Tuning a nanobody against a helix-turn-helix protein

The target, a helix-turn-helix protein from Alicyclobacillus: MLGERLRTLRKSRNLKRDDVASAIGVTPRVITFYETGDKKPTLDTAIKLADFFDVSLDYLVGRSDDPTPPNRKCTGGH

The starting binder, a nanobody of 114 residues: DVQLQESGGGLVQAGGSLRLSCAASGSVSSFQQMGWWRQAPGKEREFVARIKNTGRIVLADSVKGRFTISIDSAENTLALQMNRLKPEDTAVYYCFAMSETAYWGQGTQVTVSS

Backbone model:
Amino acid sequence: MLGERLRTLRKSRNLKRDDVASAIGVTPRVITFYETGDKKPTLDTAIKLADFFDVSLDYLVGRSDDPTPPNRKCTGGH
Amino acid sequence: DVQLQESGGGLVQAGGSLRLSCAASGSVSSFQQMGWWRQAPGKEREFVARIKNTGRIVLADSVKGRFTISIDSAENTLALQMNRLKPEDTAVYYCFAMSETAYWGQGTQVTVSS
Repeated sequence: MLGERLRTLRKSRNLKRDDVASAIGVTPRVITFYETGDKKPTLDTAIKLADFFDVSLDYLVGRSDDPTPPNRKCTGGH
Repeated sequence: DVQLQESGGGLVQAGGSLRLSCAASGSVSSFQQMGWWRQAPGKEREFVARIKNTGRIVLADSVKGRFTISIDSAENTLALQMNRLKPEDTAVYYCFAMSETAYWGQGTQVTVSS
């Protein structure tokens, strides 16, 4: 689930794997491994990815279909 | 159709400072985040700094303590203050903005001589 969502998020924003990799401190090959499911990110790395793409961690890891970050949910009224 | 234009690049001696600016054709407050990447000759583009619309700042480890990123809402610009510059900081610096998609500027050359 995470690998598919990561690939979709990256492609929808027209970003290269190199761009994402450098933003979170990993190699582009590691991003490939995450997208294919060959490796899973650590919790810290998953948080960095969610922060970079501006989505909830629950969305990224497949616990929710709502990409809205928790911060915005708390302030969504005003 | 967002356009980003960098300025403030140039030649500086090691230990010196430069301030880069990035003007956006739309409001800087409309992006979820803005930032800077850089590309040295023969290398891939690498992350330098970003600031989210929440005010959260993320810096690359190689520039922590030396570079500062900010948004000037009155001037509608993103800024990068670069202090204690090293020859390794030599690169083309690109402005970055993201919402539903990523936008990139044309780049400004920064050259740090030893």

The site was mostly helical, with the target's Phe52, Leu15 and Ala23 offering greasy surface among charged residues such as Arg13, Asp19, Asp51 and Asp54. The nanobody's framework lay against the stretch from Asp18 to Ala23, its CDR2 loop faced Asp51 and Asp54, and CDR3 ran along Arg13 to Leu15. Numbering is sequential along each chain, with no antibody scheme.

All structures and changes in binding here were computed, not measured. Each design was made from, and compared with, the best so far, called the parent.

If I had to sum up the prediction for N53R+V58E in a word, it'd be worse. In CDR2, Asn53 had only grazed the target's Arg72, and arginine put a positive charge beside that positive side chain. Position 58 went from brushing target Asp51 to brushing Ala23. Repulsion was a plausible cost, though the pair could not show which mutation was responsible.

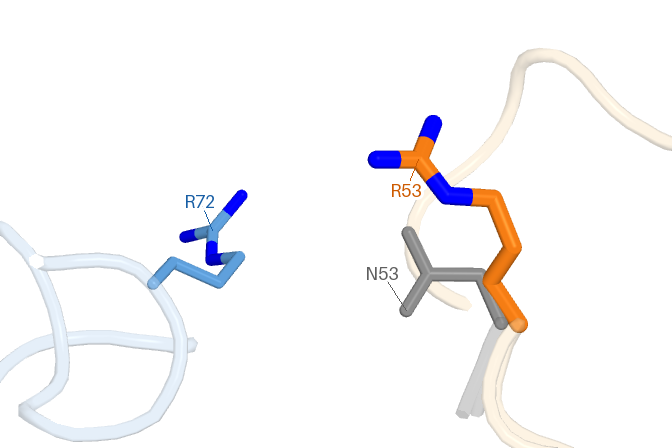
N53R near target Arg72, with the old side chain in gray, the new one in orange and the target's residues in blue. The close-ups each come from a single predicted structure, whose polar contacts are dashed; a bond that most other predictions lack is treated as absent in the text.

The M98Q variant was predicted to bind far worse. Met98, in CDR3, had rested against the target's Arg13 and Phe52, and with glutamine the complex could not be modelled reliably. The side chains are similar in size, so the likely problem was a polar amide in a spot suited to a greasy group.

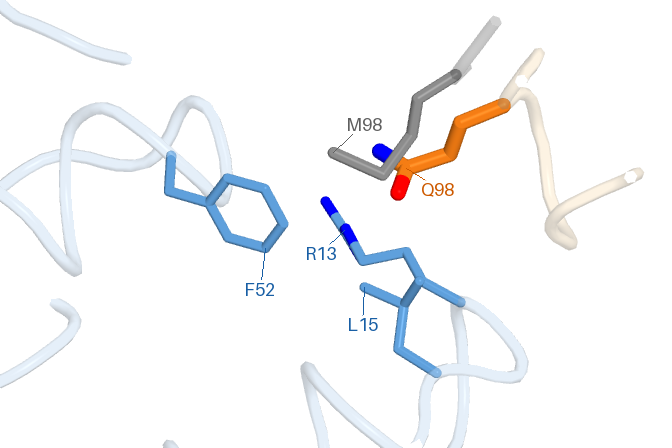
M98Q with target Arg13, Leu15 and Phe52.

For V58E alone, the computed call was worse. Valine had sat at the fringe of target Asp51, and glutamate made no lasting contact. An extra acid near an acidic patch may have been unwelcome. This mutation could thus account for at least part of the first design's decline.

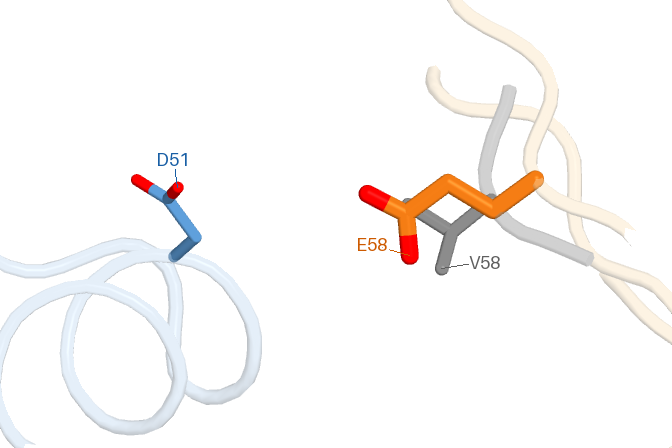
V58E with target Asp51.

In a word, the prediction for M98L was neutral. Leucine kept the contact with target Arg13 and lost the one with Phe52, while the binder's Phe96 settled against target Leu15. Set beside glutamine, this suggested that a hydrophobic side chain mattered more here than methionine's exact shape.

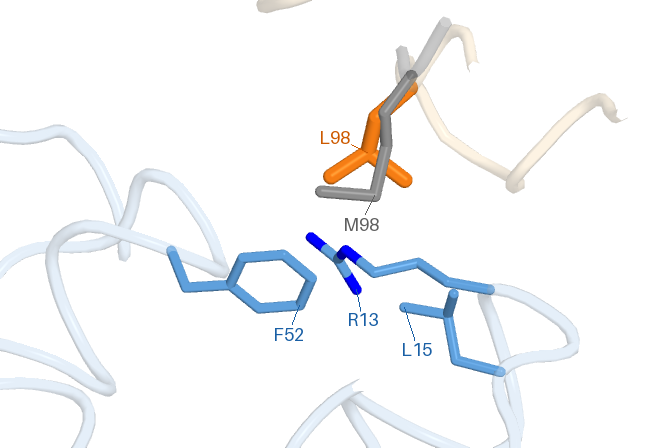
M98L with target Arg13, Leu15 and Phe52.

The K52R+S99R variant was expected to bind about as well as the parent. The binder's Lys52 had hydrogen-bonded to the backbone of target Asp51 and formed salt bridges with Asp51 and Asp54. Arginine kept the backbone bond and the Asp54 bridge, leaning on that residue but giving up the Asp51 bridge. In CDR3, Ser99 had skimmed target Arg13, and its replacement found no stable partner.

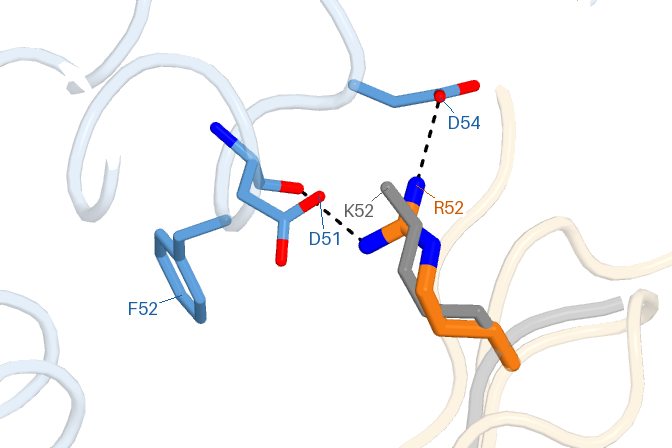
K52R with target Asp51, Phe52 and Asp54.

K52R+E100R drew a predicted verdict of worse. Arg52 again kept the backbone bond and the Asp54 bridge without the bridge to target Asp51. CDR3 position 100 stayed at the edge of target Ser12 and Arg13. Since K52R had been tolerated with another partner, I suspect the charge reversal near Arg13, although no direct clash appeared.

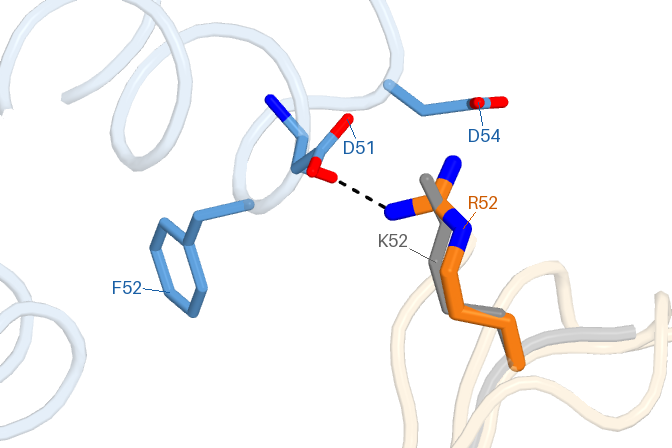
K52R with target Asp51, Phe52 and Asp54.

The one-word forecast for R50Y+A102S was better. In CDR2, tyrosine replaced Arg50's salt bridge to target Asp51 with a hydrogen bond and still lay against Phe52, a natural partner for an aromatic ring. In CDR3, serine kept alanine's contacts with target Leu15 and the Arg13 backbone, and added a side-chain hydrogen bond to that backbone. The binder's Asn53 also bonded to target Arg72, while Met98 and Thr101 lost some contacts. The credit could not be divided, and both mutations entered the parent.

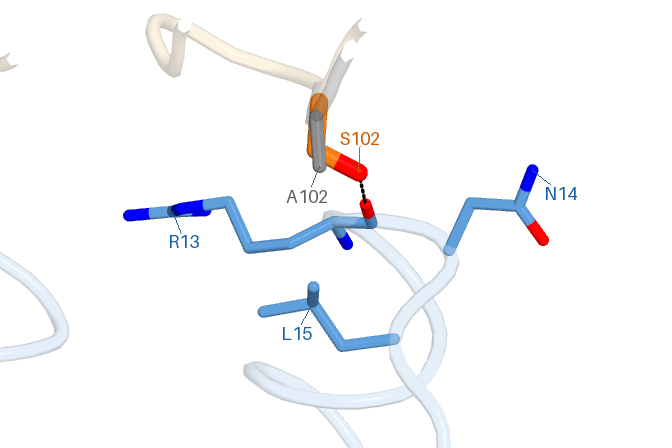
A102S with target Arg13, Asn14 and Leu15.

The Y50F+K52R variant was modelled as binding far worse, with no dependable placement on the target. Phenylalanine removed the hydroxyl that had bonded to target Asp51, and arginine put a bulkier group where lysine had met Asp51 and Asp54. The hydroxyl may have mattered, or arginine may have fitted poorly beside an aromatic ring.

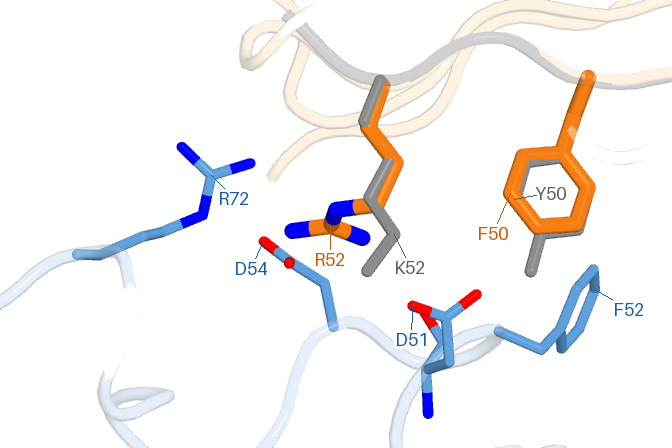
Y50F+K52R laid onto the parent's pose, with target Asp51, Phe52, Asp54 and Arg72.

For Y50V+F96I, the computed call was far worse, and the binding geometry was again uncertain. The binder's Tyr50 had touched target Asp51 and Phe52, and its Phe96, in CDR3, had covered Leu15. Smaller, branched side chains probably could not reach as far as the rings, though either loss might have been enough.

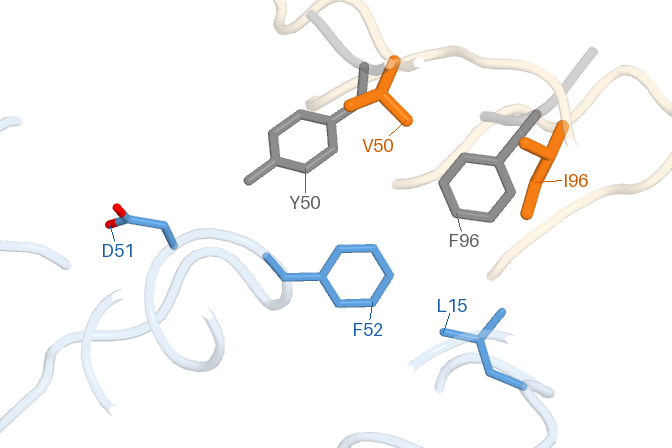
Y50V+F96I with target Leu15, Asp51 and Phe52.

Summed up in a word, the prediction for N53Q was worse. Glutamine hydrogen-bonded to target Arg72 just as asparagine had. However, the binder's Lys52 lost its salt bridge to Asp51, and framework Glu44 drew away from target Asp18. The longer side chain may have nudged the interface, but the contacts gave no clear cause.

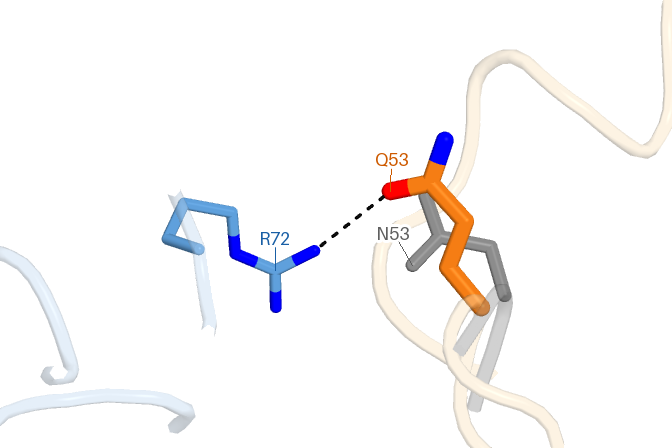
N53Q with target Arg72.

The R56T variant was predicted to bind about equally well. Arg56, in CDR2, had lain against target Asp51 and formed a salt bridge with it, whereas threonine made no consistent contact. The binder's Tyr50 and Lys52 also lost a hydrogen bond and a salt bridge to Asp51. Those interactions apparently added little overall, as often happens when water competes for charged groups.

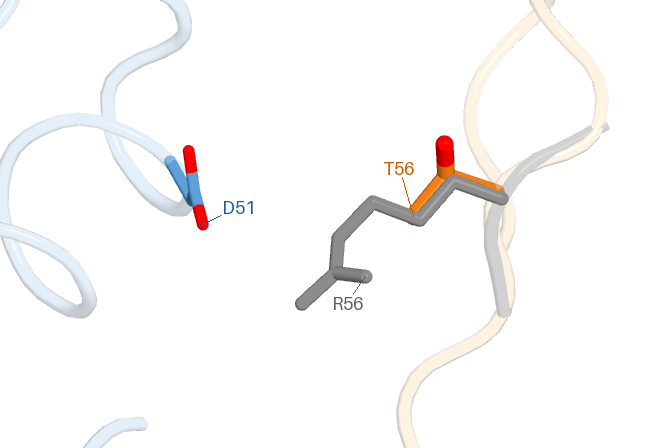
R56T with target Asp51.

Q33H+T54Y earned a predicted call of better. In CDR1, histidine kept glutamine's hydrogen bond to the backbone of target Phe52 and added contact with that residue through its ring. In CDR2, Thr54 had hardly reached target Asn71 and Arg72, while tyrosine lay against Arg72, a pairing that suits aromatic rings. The binder's Gln32 gained a bond to target Arg13 and Trp37 made closer contact, though Tyr50 lost its bond to Asp51 and Ser102 loosened. Both mutations were carried forward, their separate contributions unknown.

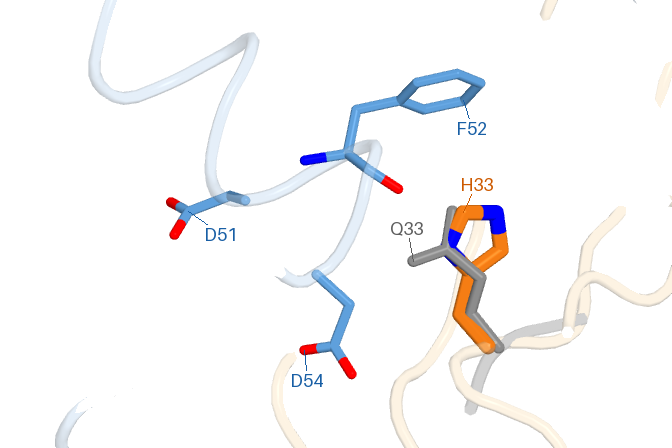
Q33H with target Asp51, Phe52 and Asp54.

My word for R56L, going by the prediction, would be better. Leucine gave up arginine's salt bridge and simply nestled against target Asp51. Together with the threonine result, this suggested that the charge was dispensable and that a medium-sized nonpolar side chain fitted the space well. Leu56 joined the parent.

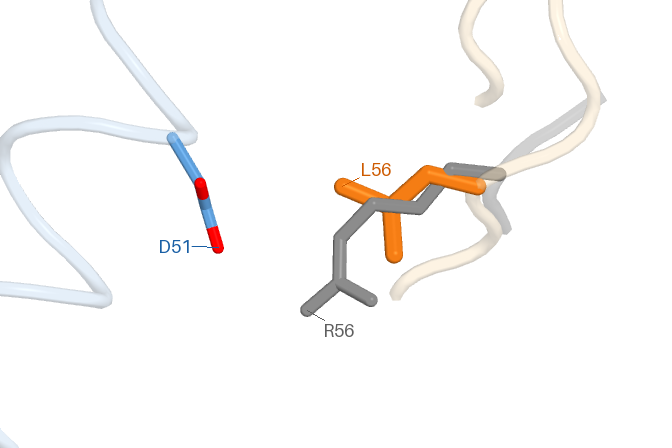
R56L with target Asp51.

The L56W variant was expected to bind worse. Tryptophan did not keep leucine's contact with target Asp51, and the binder's Tyr50 lost a hydrogen bond it had by then formed to the backbone of target Phe52. The large ring was probably too bulky to sit where leucine had.

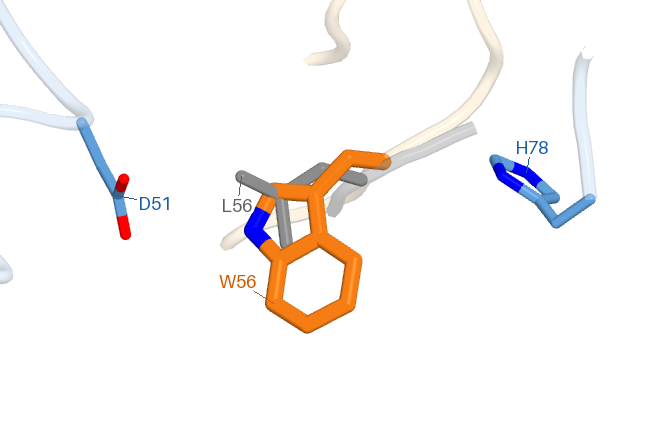
L56W with target Asp51 and His78.

On H33D, the computed verdict was far worse. Histidine had both touched target Phe52 and bonded to its backbone, but aspartate scarcely reached it. The binder's Gln32 lost its bonds to target Arg13 and Arg72, and Tyr50 lost its bond to Phe52; new contacts from Lys52 and Ser102 did not compensate. Unlike glutamine or histidine, charged aspartate cannot donate a hydrogen bond to a backbone carbonyl, which may explain the drop.

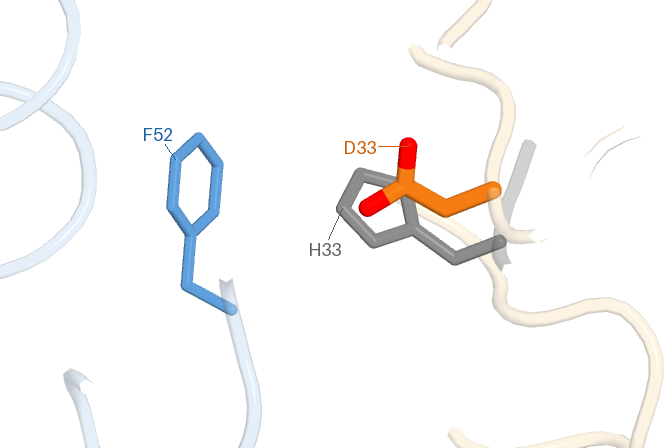
H33D with target Phe52.

For N53Y+S99G, the prediction in a word was neutral. Tyrosine gave up Asn53's hydrogen bond to target Arg72, while the backbone of Gly99 bonded to target Arg13, which serine had only skimmed. The binder's Ser102 regained a backbone bond to Arg13, but Phe96 and Thr101 lost contacts with target Leu15 and Ser12. Gains and losses may have cancelled.

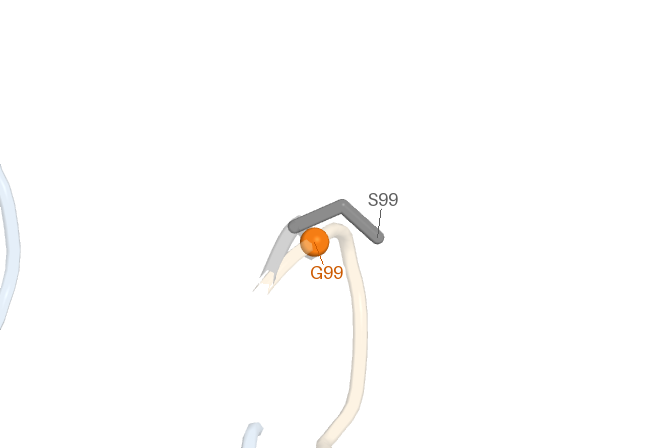
S99G, with no target residue close enough to be drawn.

The F96L variant was predicted to bind far worse. Leucine failed to hold the ring's contact with target Leu15. The binder's Trp37 also came off target Asp19 and Ala23, and Gln32 lost its bond to Arg13. As with the earlier design containing isoleucine here, a smaller hydrophobic group seemed insufficient, perhaps because the ring also supported the surrounding interface.

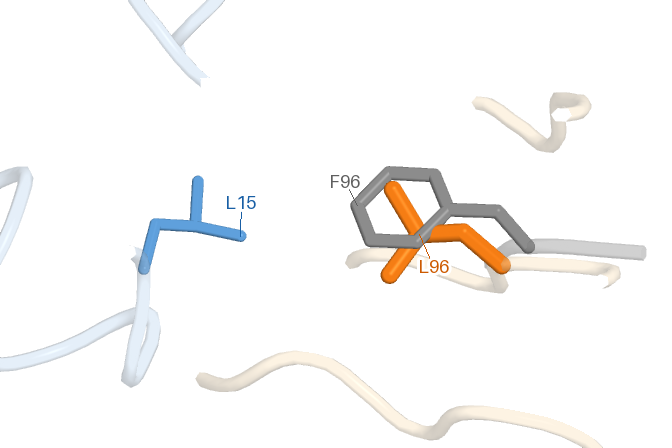
F96L with target Leu15.

Y54D+L56E got a computed call of far worse. Aspartate traded tyrosine's broad contact with target Asn71 and Arg72 for a hydrogen bond to Asn71, and glutamate put a negative charge beside target Asp51, where leucine had fitted. The binder's Gln32 and Asn53 both let go of Arg72, although Lys52 recovered its bridge to Asp51. Lost packing and repulsion could both have contributed.

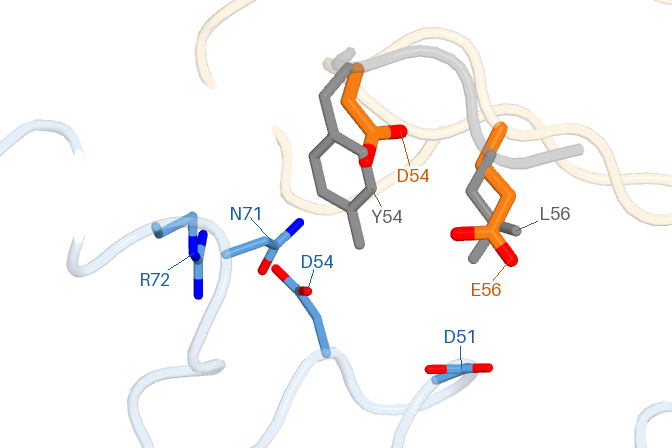
Y54D+L56E with target Asp51, Asp54, Asn71 and Arg72.

The best design overall carried Q33H+R50Y+T54Y+R56L+A102S. It was predicted to bind far better than the starting nanobody, with a confidently modelled interface.

Its sequence: DVQLQESGGGLVQAGGSLRLSCAASGSVSSFQHMGWWRQAPGKEREFVAYIKNYGLIVLADSVKGRFTISIDSAENTLALQMNRLKPEDTAVYYCFAMSETSYWGQGTQVTVSS

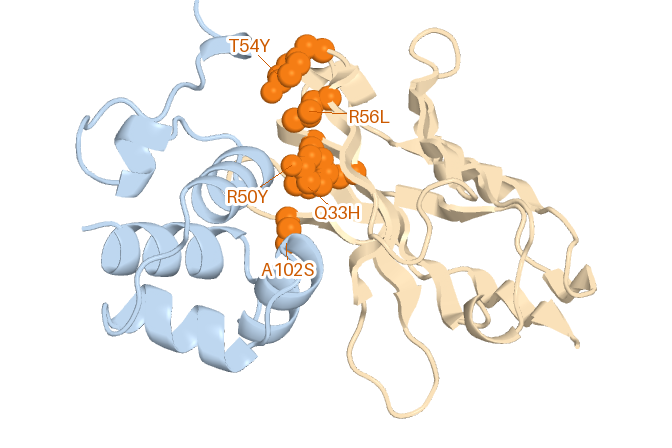
The whole final complex, with the target in pale blue, the binder in pale orange and the side chains that differ from the start as orange spheres.

The predictions favored a binder that surrounds the target's Phe52 and covers Leu15. That meant phenylalanine at binder position 96 and a hydrophobic side chain, methionine or leucine, at 98. It also meant residues at 33 and 50 that could both touch Phe52 and donate a hydrogen bond to its backbone, as histidine and tyrosine did.

Around that core, the models favored leucine at 56 against target Asp51 and retained Lys52 for the salt bridge to Asp54. Tyr54 and Asn53 met target Arg72, and Ser102 bonded to the Arg13 backbone, though the gains involving positions 33, 50, 54 and 102 all came from paired mutations. The binder's framework Trp37, Arg45 and Phe47 held the target's Asp19, Ser22 and Ala23, but were never varied.

The changes to avoid, by these predictions, were acids at binder positions 33 and 58 and probably at 54 or 56, a polar amide at 98, a smaller side chain at 96, tryptophan at 56 and glutamine at 53. Even beside the target's aspartates, a well-fitting uncharged side chain could be favored over a salt bridge.